The starting design was a 118-residue nanobody modelled against an HPr family phosphocarrier protein from a Planctomycetales bacterium, sitting on a largely helical face of the target. The structures and binding effects described here may be plausible, but all were computed and none measured.

Target sequence: MASKSGSRIVTVTNPEGLHLRPANALASLAKDFSSAVQVSHRGETVDGKSIMSLATLGAGQGVRLTIFATGEDAEEALDAIEALFADGFGENHDQTQETNQTQVGNDP

Starting nanobody, numbered sequentially rather than by an antibody scheme: EVQLVESGGGLVQPGGSLRLSCTASGMILRILMMGWYRQAPGNQRELAATIYTNGKTTYADSVKGRFTISRDKNTVYLQMNSLKPEDTAVYYCHLIAYPSLYDVKAYWGQGTQVTVSS

Computed backbone of the complex, before any changes:
């Protein structure tokens, strides 16, 4: 098989949903893979590498999305994107301070 | 920048064991996933094992029961037992992480050769 395809169902877990900042994170990660990436919500499918298209999906907290990937690295892309959604785009995690973050926080 | 340093590859007999390690360094805000992919001569790269931030692990069917992935902070390990000739490949460390807020990147190690041969 020269090309792969697959899909994963992911859930938006962060409180503010798939707004511009998480959309940027998703698009940026997807661009690291050669596979085509598509995101589907209620039958509407958009380019997973387009920040504006992702942001316009209107996917709030709790929304389930289907991620499609097609290409040589499709499985890698799906694994990575699934992990990103499970992490809540870094917006809703405040666990037991396992590493206490490896970078200084944002300034005002 | 973010760097991955791999070690632990080599030549072993069928049935033998090896332990691979990979340490991520540099400016890393948060790690989402670390893992190992492998590529044998003439084949496509394939997943061997991954470990996620929450401790969940995923294994390829071909290594399940023989390989164990684990993580200690920024270092991921792959314990490979009961090695077979078909495990011969270059093993690449893989990292999905935030180097900064609102940016997520995929990183790859340089690869380490594992050869299983009598």
């Amino acid at each position: 098989m020269a090309s792969k395809s697959g899909s994963r169902i992911v859930t938006v877990t962060n409180p503010e949903g798939l707004h511009l900042r998480p959309a940027n994170a998703l698009a940026s990660l997807a661009k690291d893979f050669s596979s085509a990436v598509q995101v589907s919500h209620r039958g509407e499918t958009v380019d997973g590498k387009s920040i504006m298209s992702l942001a316009t999906l209107g996917a709030g907290q709790g929304v389930r999305l289907t991620i499609f990937a097609t290409g040589e690295d499709a499985e890698e892309a799906l694994d990575a994107i699934e992990a990103l959604f499970a992490d809540g785009f870094g917006e809703n995690h405040d666990q037991t301070q396992e590493t206490n973050q490896t970078q200084v926080g944002n300034d005002p | 920048e973010v760097q991955l340093v791999e070690s632990g590859g080599g030549l072993v007999q069928p049935g033998g064991s090896l332990r691979l390690s990979c340490t991520a360094s540099g400016m890393i805000l948060r790690i989402l996933m670390m893992g190992w992919y492998r590529q044998a001569p003439g084949n496509q790269r394939e997943l061997a094992a991954t470990i996620y931030t929450n401790g969940k692990t995923t294994y390829a069917d071909s290594v399940k029961g023989r390989f164990t992935i684990s993580r200690d902070k920024n270092t991921v390990y792959l314990q490979m037992n009961s090695l077979k000739p078909e495990d011969t490949a270059v093993y690449y460390c893989h990292l999905i992480a935030y180097p900064s807020l609102y940016d997520v990147k995929a990183y790859w190690g340089q690869g380490t050769q594992v050869t299983v041969s009598s």

CDR3 lay across the target from Arg21 to Phe33 and also reached Ala80, Leu84 and Phe89. CDR1 and CDR2 met the target's helix around Ala83 and Asp87, while the binder's framework residues Tyr37 and Arg45 engaged the target's Glu76. Each variant was built on the current lead, initially this design.

The first variant combined R30P, Y52D and Y98F. Arg30 had formed a salt bridge with the target's Asp87, Tyr52 had rested on its Ala83, and Tyr98 had lain against its Leu84 and Phe89, hydrogen-bonding to Asp87 and the Gly90 backbone. These mutations were expected to weaken the complex greatly, and no reliable binding mode emerged. Removing a positive charge and adding a negative one beside an acidic helix may have contributed.

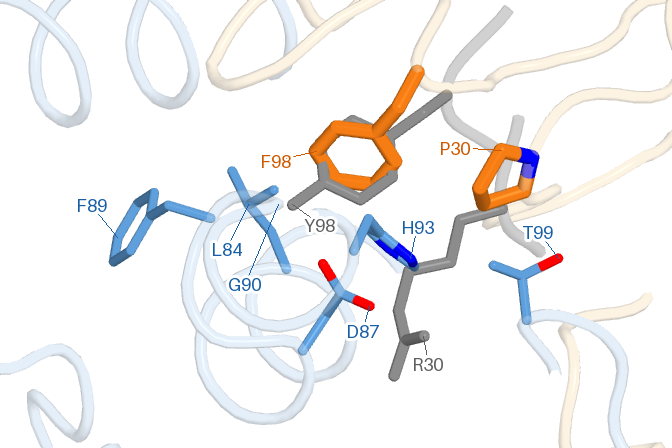
Y98F and R30P near the target's Leu84, Asp87, Phe89 and His93, with old side chains gray, new ones orange and target residues blue. Here and below, any dashes link polar atoms that lie close in one sampled model; the text follows the consensus of the predictions, so the two can differ.

Next came I28Q, L29N and D103T. The binder's Ile28 and Leu29 had only grazed the target's C-terminal tail, while Asp103 had hydrogen-bonded to the target's Ser28. Grafting these onto the current lead left its predicted grip about the same, so they were not kept. Asn29 met the target's Glu98, and the other new residues found no lasting partner. The binder moved and lost Arg30's salt bridge, perhaps offset by new packing elsewhere.

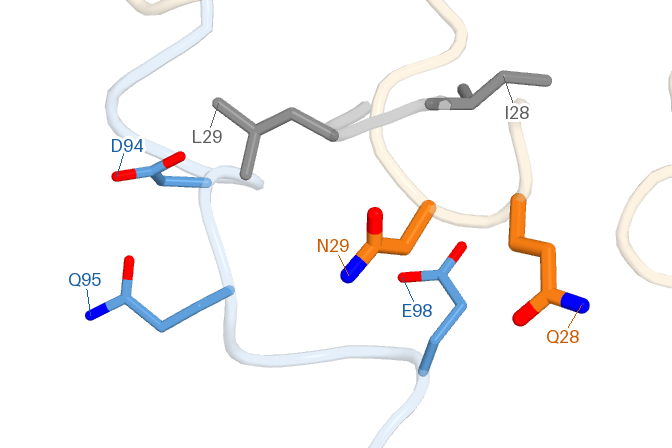
L29N and I28Q near the target's Asp94, Gln95 and Glu98, with the old binder laid onto the new pose.

Y98F was then paired with V104Y, changing the tyrosine beside the target's Leu84 and Phe89 and a valine that touched the target's Leu29. Had they been adopted, the target would have been held far more weakly, by prediction. The complex could not be modelled with confidence. Tyrosine may have been too bulky at 104, though its effect could not be separated from that of the missing hydroxyl at 98.

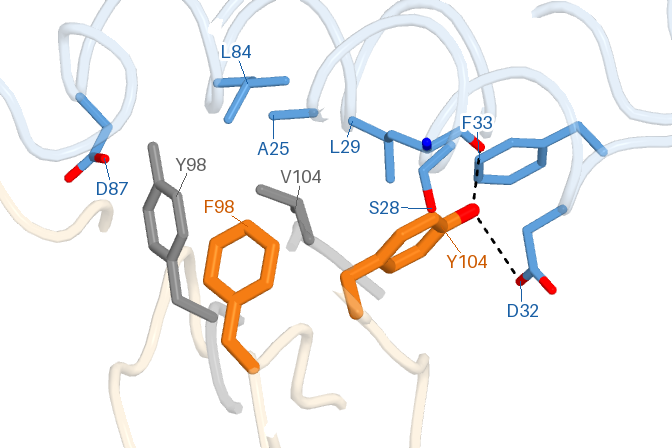
V104Y and Y98F among the target's Ala25, Ser28, Leu29, Leu84 and Asp87.

R30G, Y98L and V104A trimmed the side chains facing the target's Asp87, Phe89 and Leu29, respectively. Introducing them lowered the predicted affinity. In the repositioned complex, Gly30 had no salt bridge, Leu98 reached the target's Phe89 and Gly90 but not Leu84, and Ala104 touched the target's Leu29 and Leu84. The losses at 30 and 98 seemed the likelier cause.

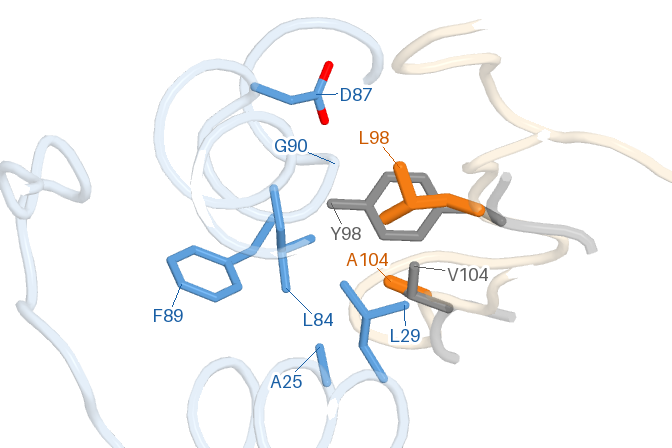
Y98L and V104A beside the target's Leu29, Leu84, Phe89 and Gly90.

M27T replaced a CDR1 methionine that just brushed the target's Gln103. With it in place, modelled binding was about the same, and the current lead stayed. The binder shifted and Thr27 made no persistent contact, suggesting that this position contributed little.

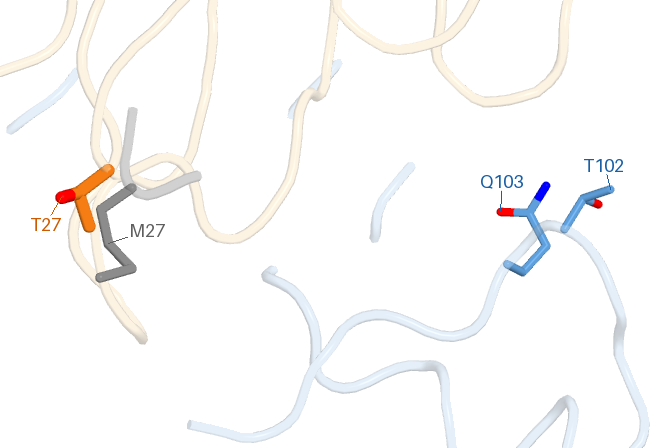
M27T near the target's Thr102 and Gln103.

Y102F and V104A both lay in CDR3. Tyr102 had leaned on the target's Arg21, with a backbone hydrogen bond to its Asn24, and Val104 had touched the target's Leu29. For this pair, predicted binding got far better, and the variant became the current lead. Phe102 kept the Asn24 bond, while Ala104's backbone now hydrogen-bonded to the target's Ser28 and Leu29. The binder resettled, its framework reaching the target's Lys4 and Tyr98 giving up its bonds to Asp87 and Gly90. A smaller residue at 104 may have let the loop approach more closely, but neither mutation was tested alone.

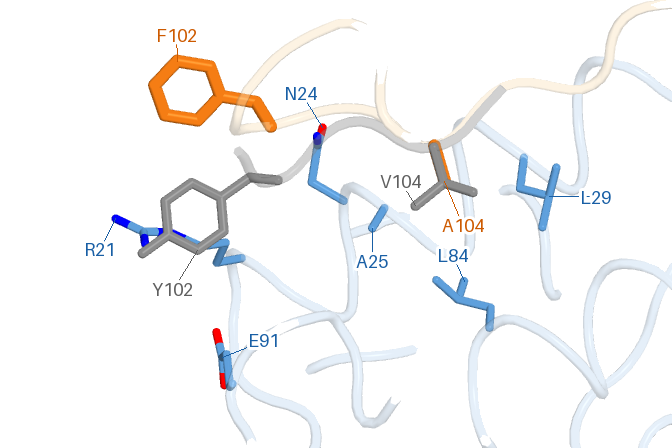
V104A and Y102F beside the target's Arg21, Asn24, Ala25, Leu29 and Leu84.

R30L, Y98M and A104T followed. Arg30 had still paired with the target's Asp87, Tyr98 had covered its Ala25, Leu84 and Phe89, and Ala104 had sat against its Ser28 and Leu29. The combination was expected to weaken the complex severely. No dependable placement was found, plausibly because a salt bridge and an aromatic ring went just as a branched side chain entered a tight spot.

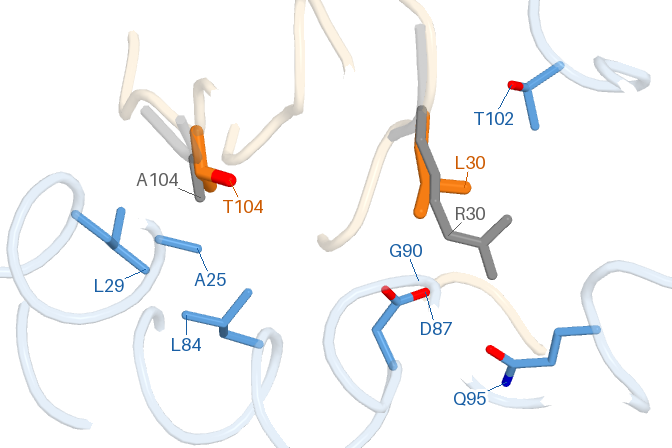
A104T and R30L, laid onto the earlier design's pose, near the target's Ala25, Leu29, Leu84 and Asp87.

Another variant carried L32M, Y52F and K105W. The binder's Leu32 had contacted the target's Leu84 and Asp87, Tyr52 had touched its Ala83, and Lys105 had formed a salt bridge with its Asp32. Grafting these in greatly loosened the modelled grip, leaving no trustworthy structure. K105W was the most drastic change, swapping a complementary charge for a bulky ring, but its share was unknown.

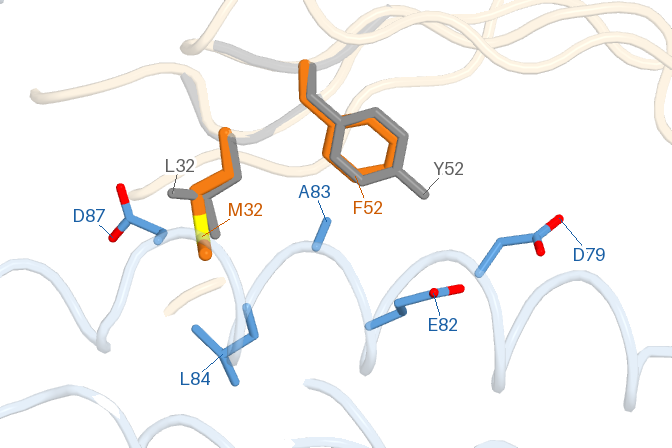
L32M and Y52F, laid onto the earlier design's pose, near the target's Ala83, Leu84 and Asp87.

R30Q, I96T and D103G altered the partner of the target's Asp87, an isoleucine against the target's Leu29 and Ala80, and an aspartate beside its Asn24 and Ser28. If adopted, they were predicted to hold the target much more weakly. The binder moved, Gln30 offered Asp87 only a neutral hydrogen bond, Thr96 kept its neighbours with a more polar side chain, and Gly103 scarcely reached the helix. Several weakened interactions probably added up.

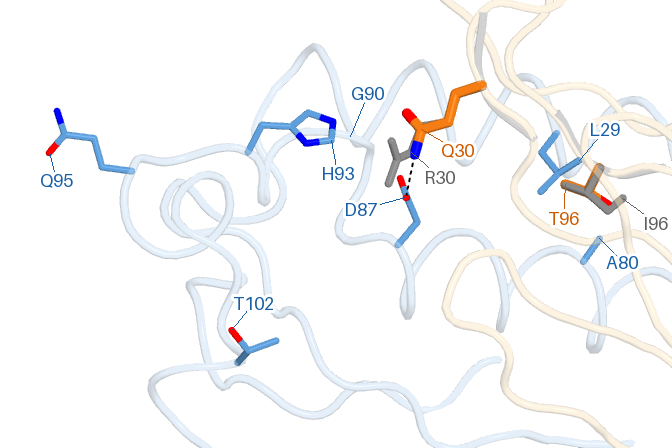
R30Q and I96T with the target's Leu29, Ala80 and Asp87.

A106S added a hydroxyl to an alanine that lay against the target's Asp32 and Phe33, its backbone bonded to Asp32. Introducing it reduced the computed affinity. Ser106 kept those contacts, but the binder's Asp103 and Lys105 lost packing, and Ala104 lost its backbone bond to the target's Leu29. Even a small polar addition apparently disturbed the loop's seating.

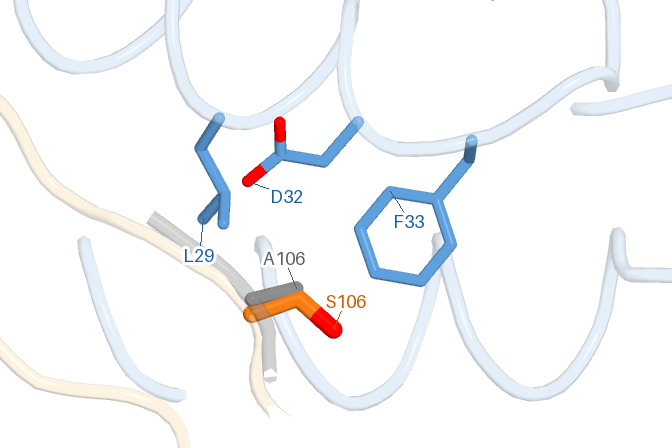
A106S beside the target's Leu29, Asp32 and Phe33.

I31L, F102W and D103R came together. Ile31 had had no regular partner, Phe102 had offered a backbone bond to the target's Asn24, and Asp103 had contacted its Asn24 and Ser28. With these in place, predicted binding was stronger, and this became the current lead. Trp102 spread over the target's Leu20, Arg21 and Asn24 and made a backbone bond with its Ala25. Arg103 lay against Ser28, while Leu31 stayed out of contact. The larger ring was an attractive explanation, though this variant did not isolate it.

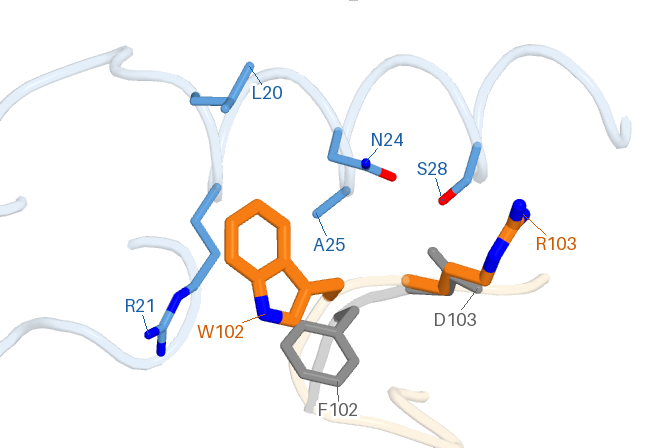
F102W and D103R along the target's Leu20, Arg21, Asn24, Ala25 and Ser28.

L32P changed the CDR1 leucine touching the target's Leu84 and Asp87. Here, modelled binding got better, and the mutation was carried forward. Pro32 sat against the target's Ala83 and Asp87 as the binder adjusted, although hydrogen bonds from Arg45 and Tyr98 disappeared. Proline's compact ring may have fitted the helix surface while stiffening the loop.

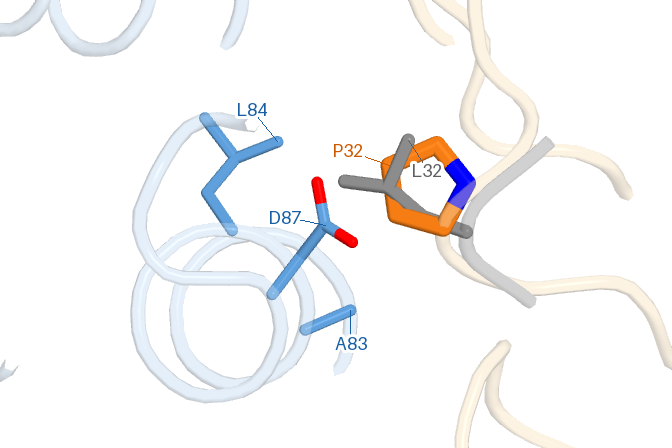
L32P beside the target's Ala83, Leu84 and Asp87.

L31R put a charge on a CDR1 position that had made no consistent target contact. It was expected to weaken the complex greatly. Arg31 only skimmed the target's Gln101, but the binder shifted, and both Arg30 and Pro32 lost interactions with the target's Asp87. The effect was probably indirect, through the shape or placement of CDR1.

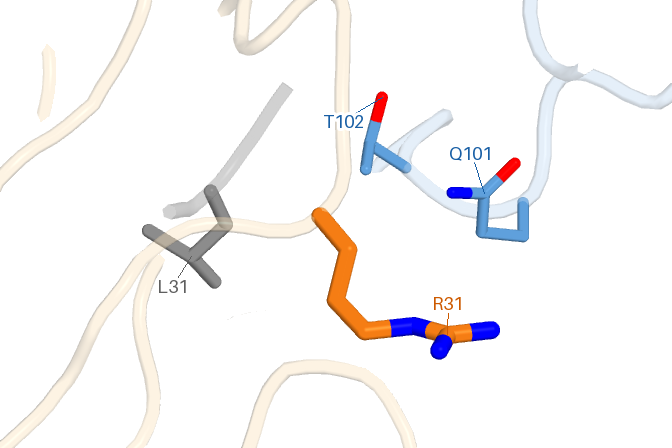
L31R near the target's Gln101 and Thr102, with the old binder laid onto the new pose.

P32H replaced the proline resting on the target's Ala83 and Asp87. Grafting it onto the current lead sharply loosened the predicted grip. His32 found no stable contact, and in the displaced binder Ile96 and Tyr98 left the target's Leu29 and Ala25, respectively. A larger, polar ring seemed a poor match for a site that had accommodated leucine and proline.

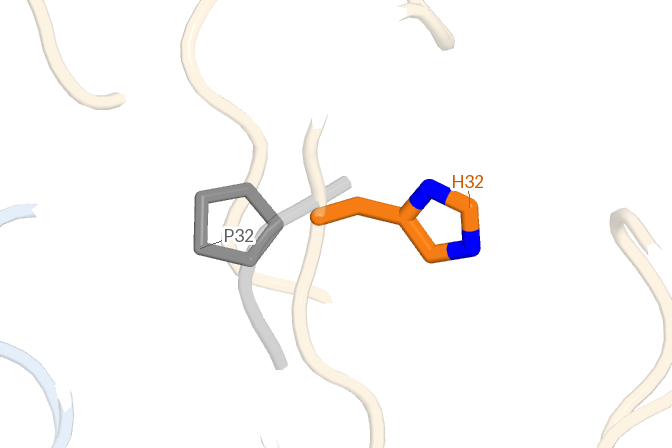
P32H, with the old binder laid onto the new pose and no target residue close enough to be drawn.

Y98V removed the ring spanning the target's Ala25, Leu84 and Phe89. Had it been adopted, the modelled hold on the target would have been weaker. The binder moved and Val98 made no lasting contact, presumably being too short to reach this hydrophobic patch.

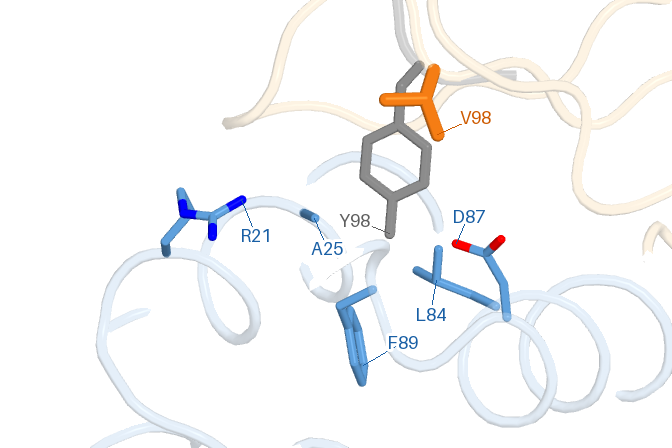
Y98V with the target's Ala25, Leu84 and Phe89.

I96L rearranged the branching of the side chain against the target's Leu29 and Ala80. Introducing it lowered the predicted affinity. Leu96 kept Leu29 but traded Ala80 for the target's Ala83 and Leu84, and the binder's Tyr52, Tyr98 and Leu101 all lost packing as it shifted. Tyr98 regained hydrogen bonds, evidently without compensating. Shape appeared to matter here as well as hydrophobicity.

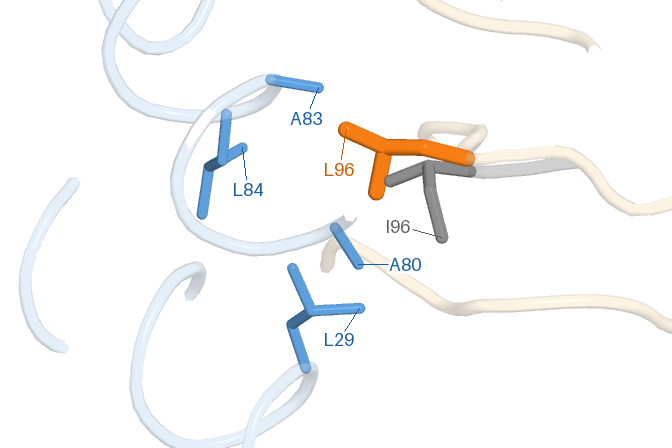
I96L among the target's Leu29, Ala80, Ala83 and Leu84.

Y52R, I96S and Y98E replaced a tyrosine on the target's Ala83 and Ala86, the isoleucine on its Leu29 and Ala80, and the tyrosine on its Ala25, Leu84 and Phe89. With them in place, computed binding was far weaker, and no convincing complex formed. Charged and polar groups probably could not substitute for so much nonpolar packing.

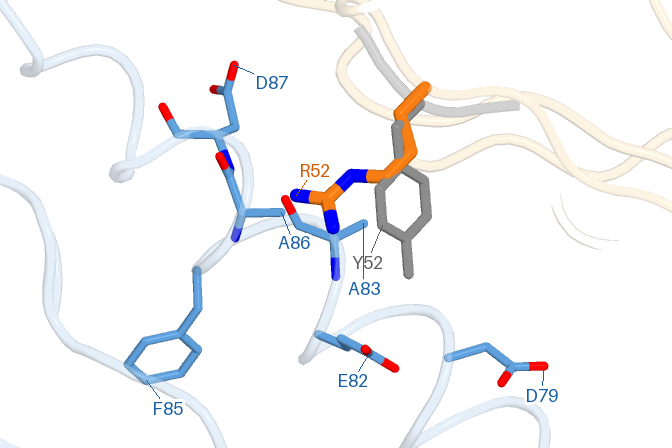
Y52R, laid onto the earlier design's pose, near the target's Glu82, Ala83, Ala86 and Asp87.

W102R exchanged the tryptophan covering the target's Leu20, Arg21 and Asn24 for arginine. Predicted binding got much worse. Arg102 kept the backbone bond to the target's Ala25 but none of the packing, and the binder's Leu101 stopped packing against Arg21. Losing the ring and placing a positive charge near the target's Arg21 both likely counted.

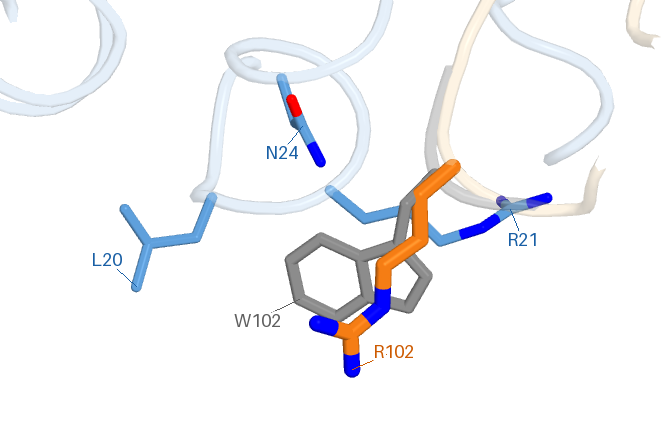
W102R beside the target's Leu20, Arg21 and Asn24.

The best design overall was the one reached with L32P, predicted to bind far better than the start and modelled with a confident interface. Relative to the start it carried I31L, L32P, Y102W, D103R and V104A.

Final nanobody: EVQLVESGGGLVQPGGSLRLSCTASGMILRLPMMGWYRQAPGNQRELAATIYTNGKTTYADSVKGRFTISRDKNTVYLQMNSLKPEDTAVYYCHLIAYPSLWRAKAYWGQGTQVTVSS

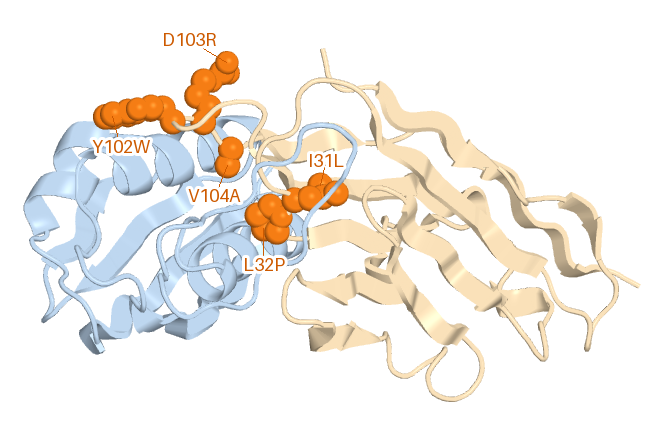
The whole final complex, with the target pale blue, the binder pale orange and side chains that differ from the start as orange spheres.

Taken together, the predictions favored a binder whose CDR3 lay close along the target's helix from Leu20 to Phe33, secured by backbone hydrogen bonds. That meant an aromatic residue at binder position 102, tryptophan in the best design, and alanines at 104 and 106. The hydrophobic surface formed by the target's Ala25, Leu29, Ala80, Leu84 and Phe89 was best served by the binder's Ile96 and Tyr98, while a compact proline at 32 suited the target's Ala83 and Asp87.

Around this core, the favored design set positive charges against the target's acids: Arg30 with Asp87, Arg45 with Glu76, Lys56 with Glu82 and Lys105 with Asp32. None of these was tested alone, and the Arg30 bridge was once lost with little overall change. The predictions argued against arginine at binder positions 31 or 102, histidine at 32, leucine at 96, valine at 98 and serine at 106, and, less certainly, against anything larger than alanine at 104.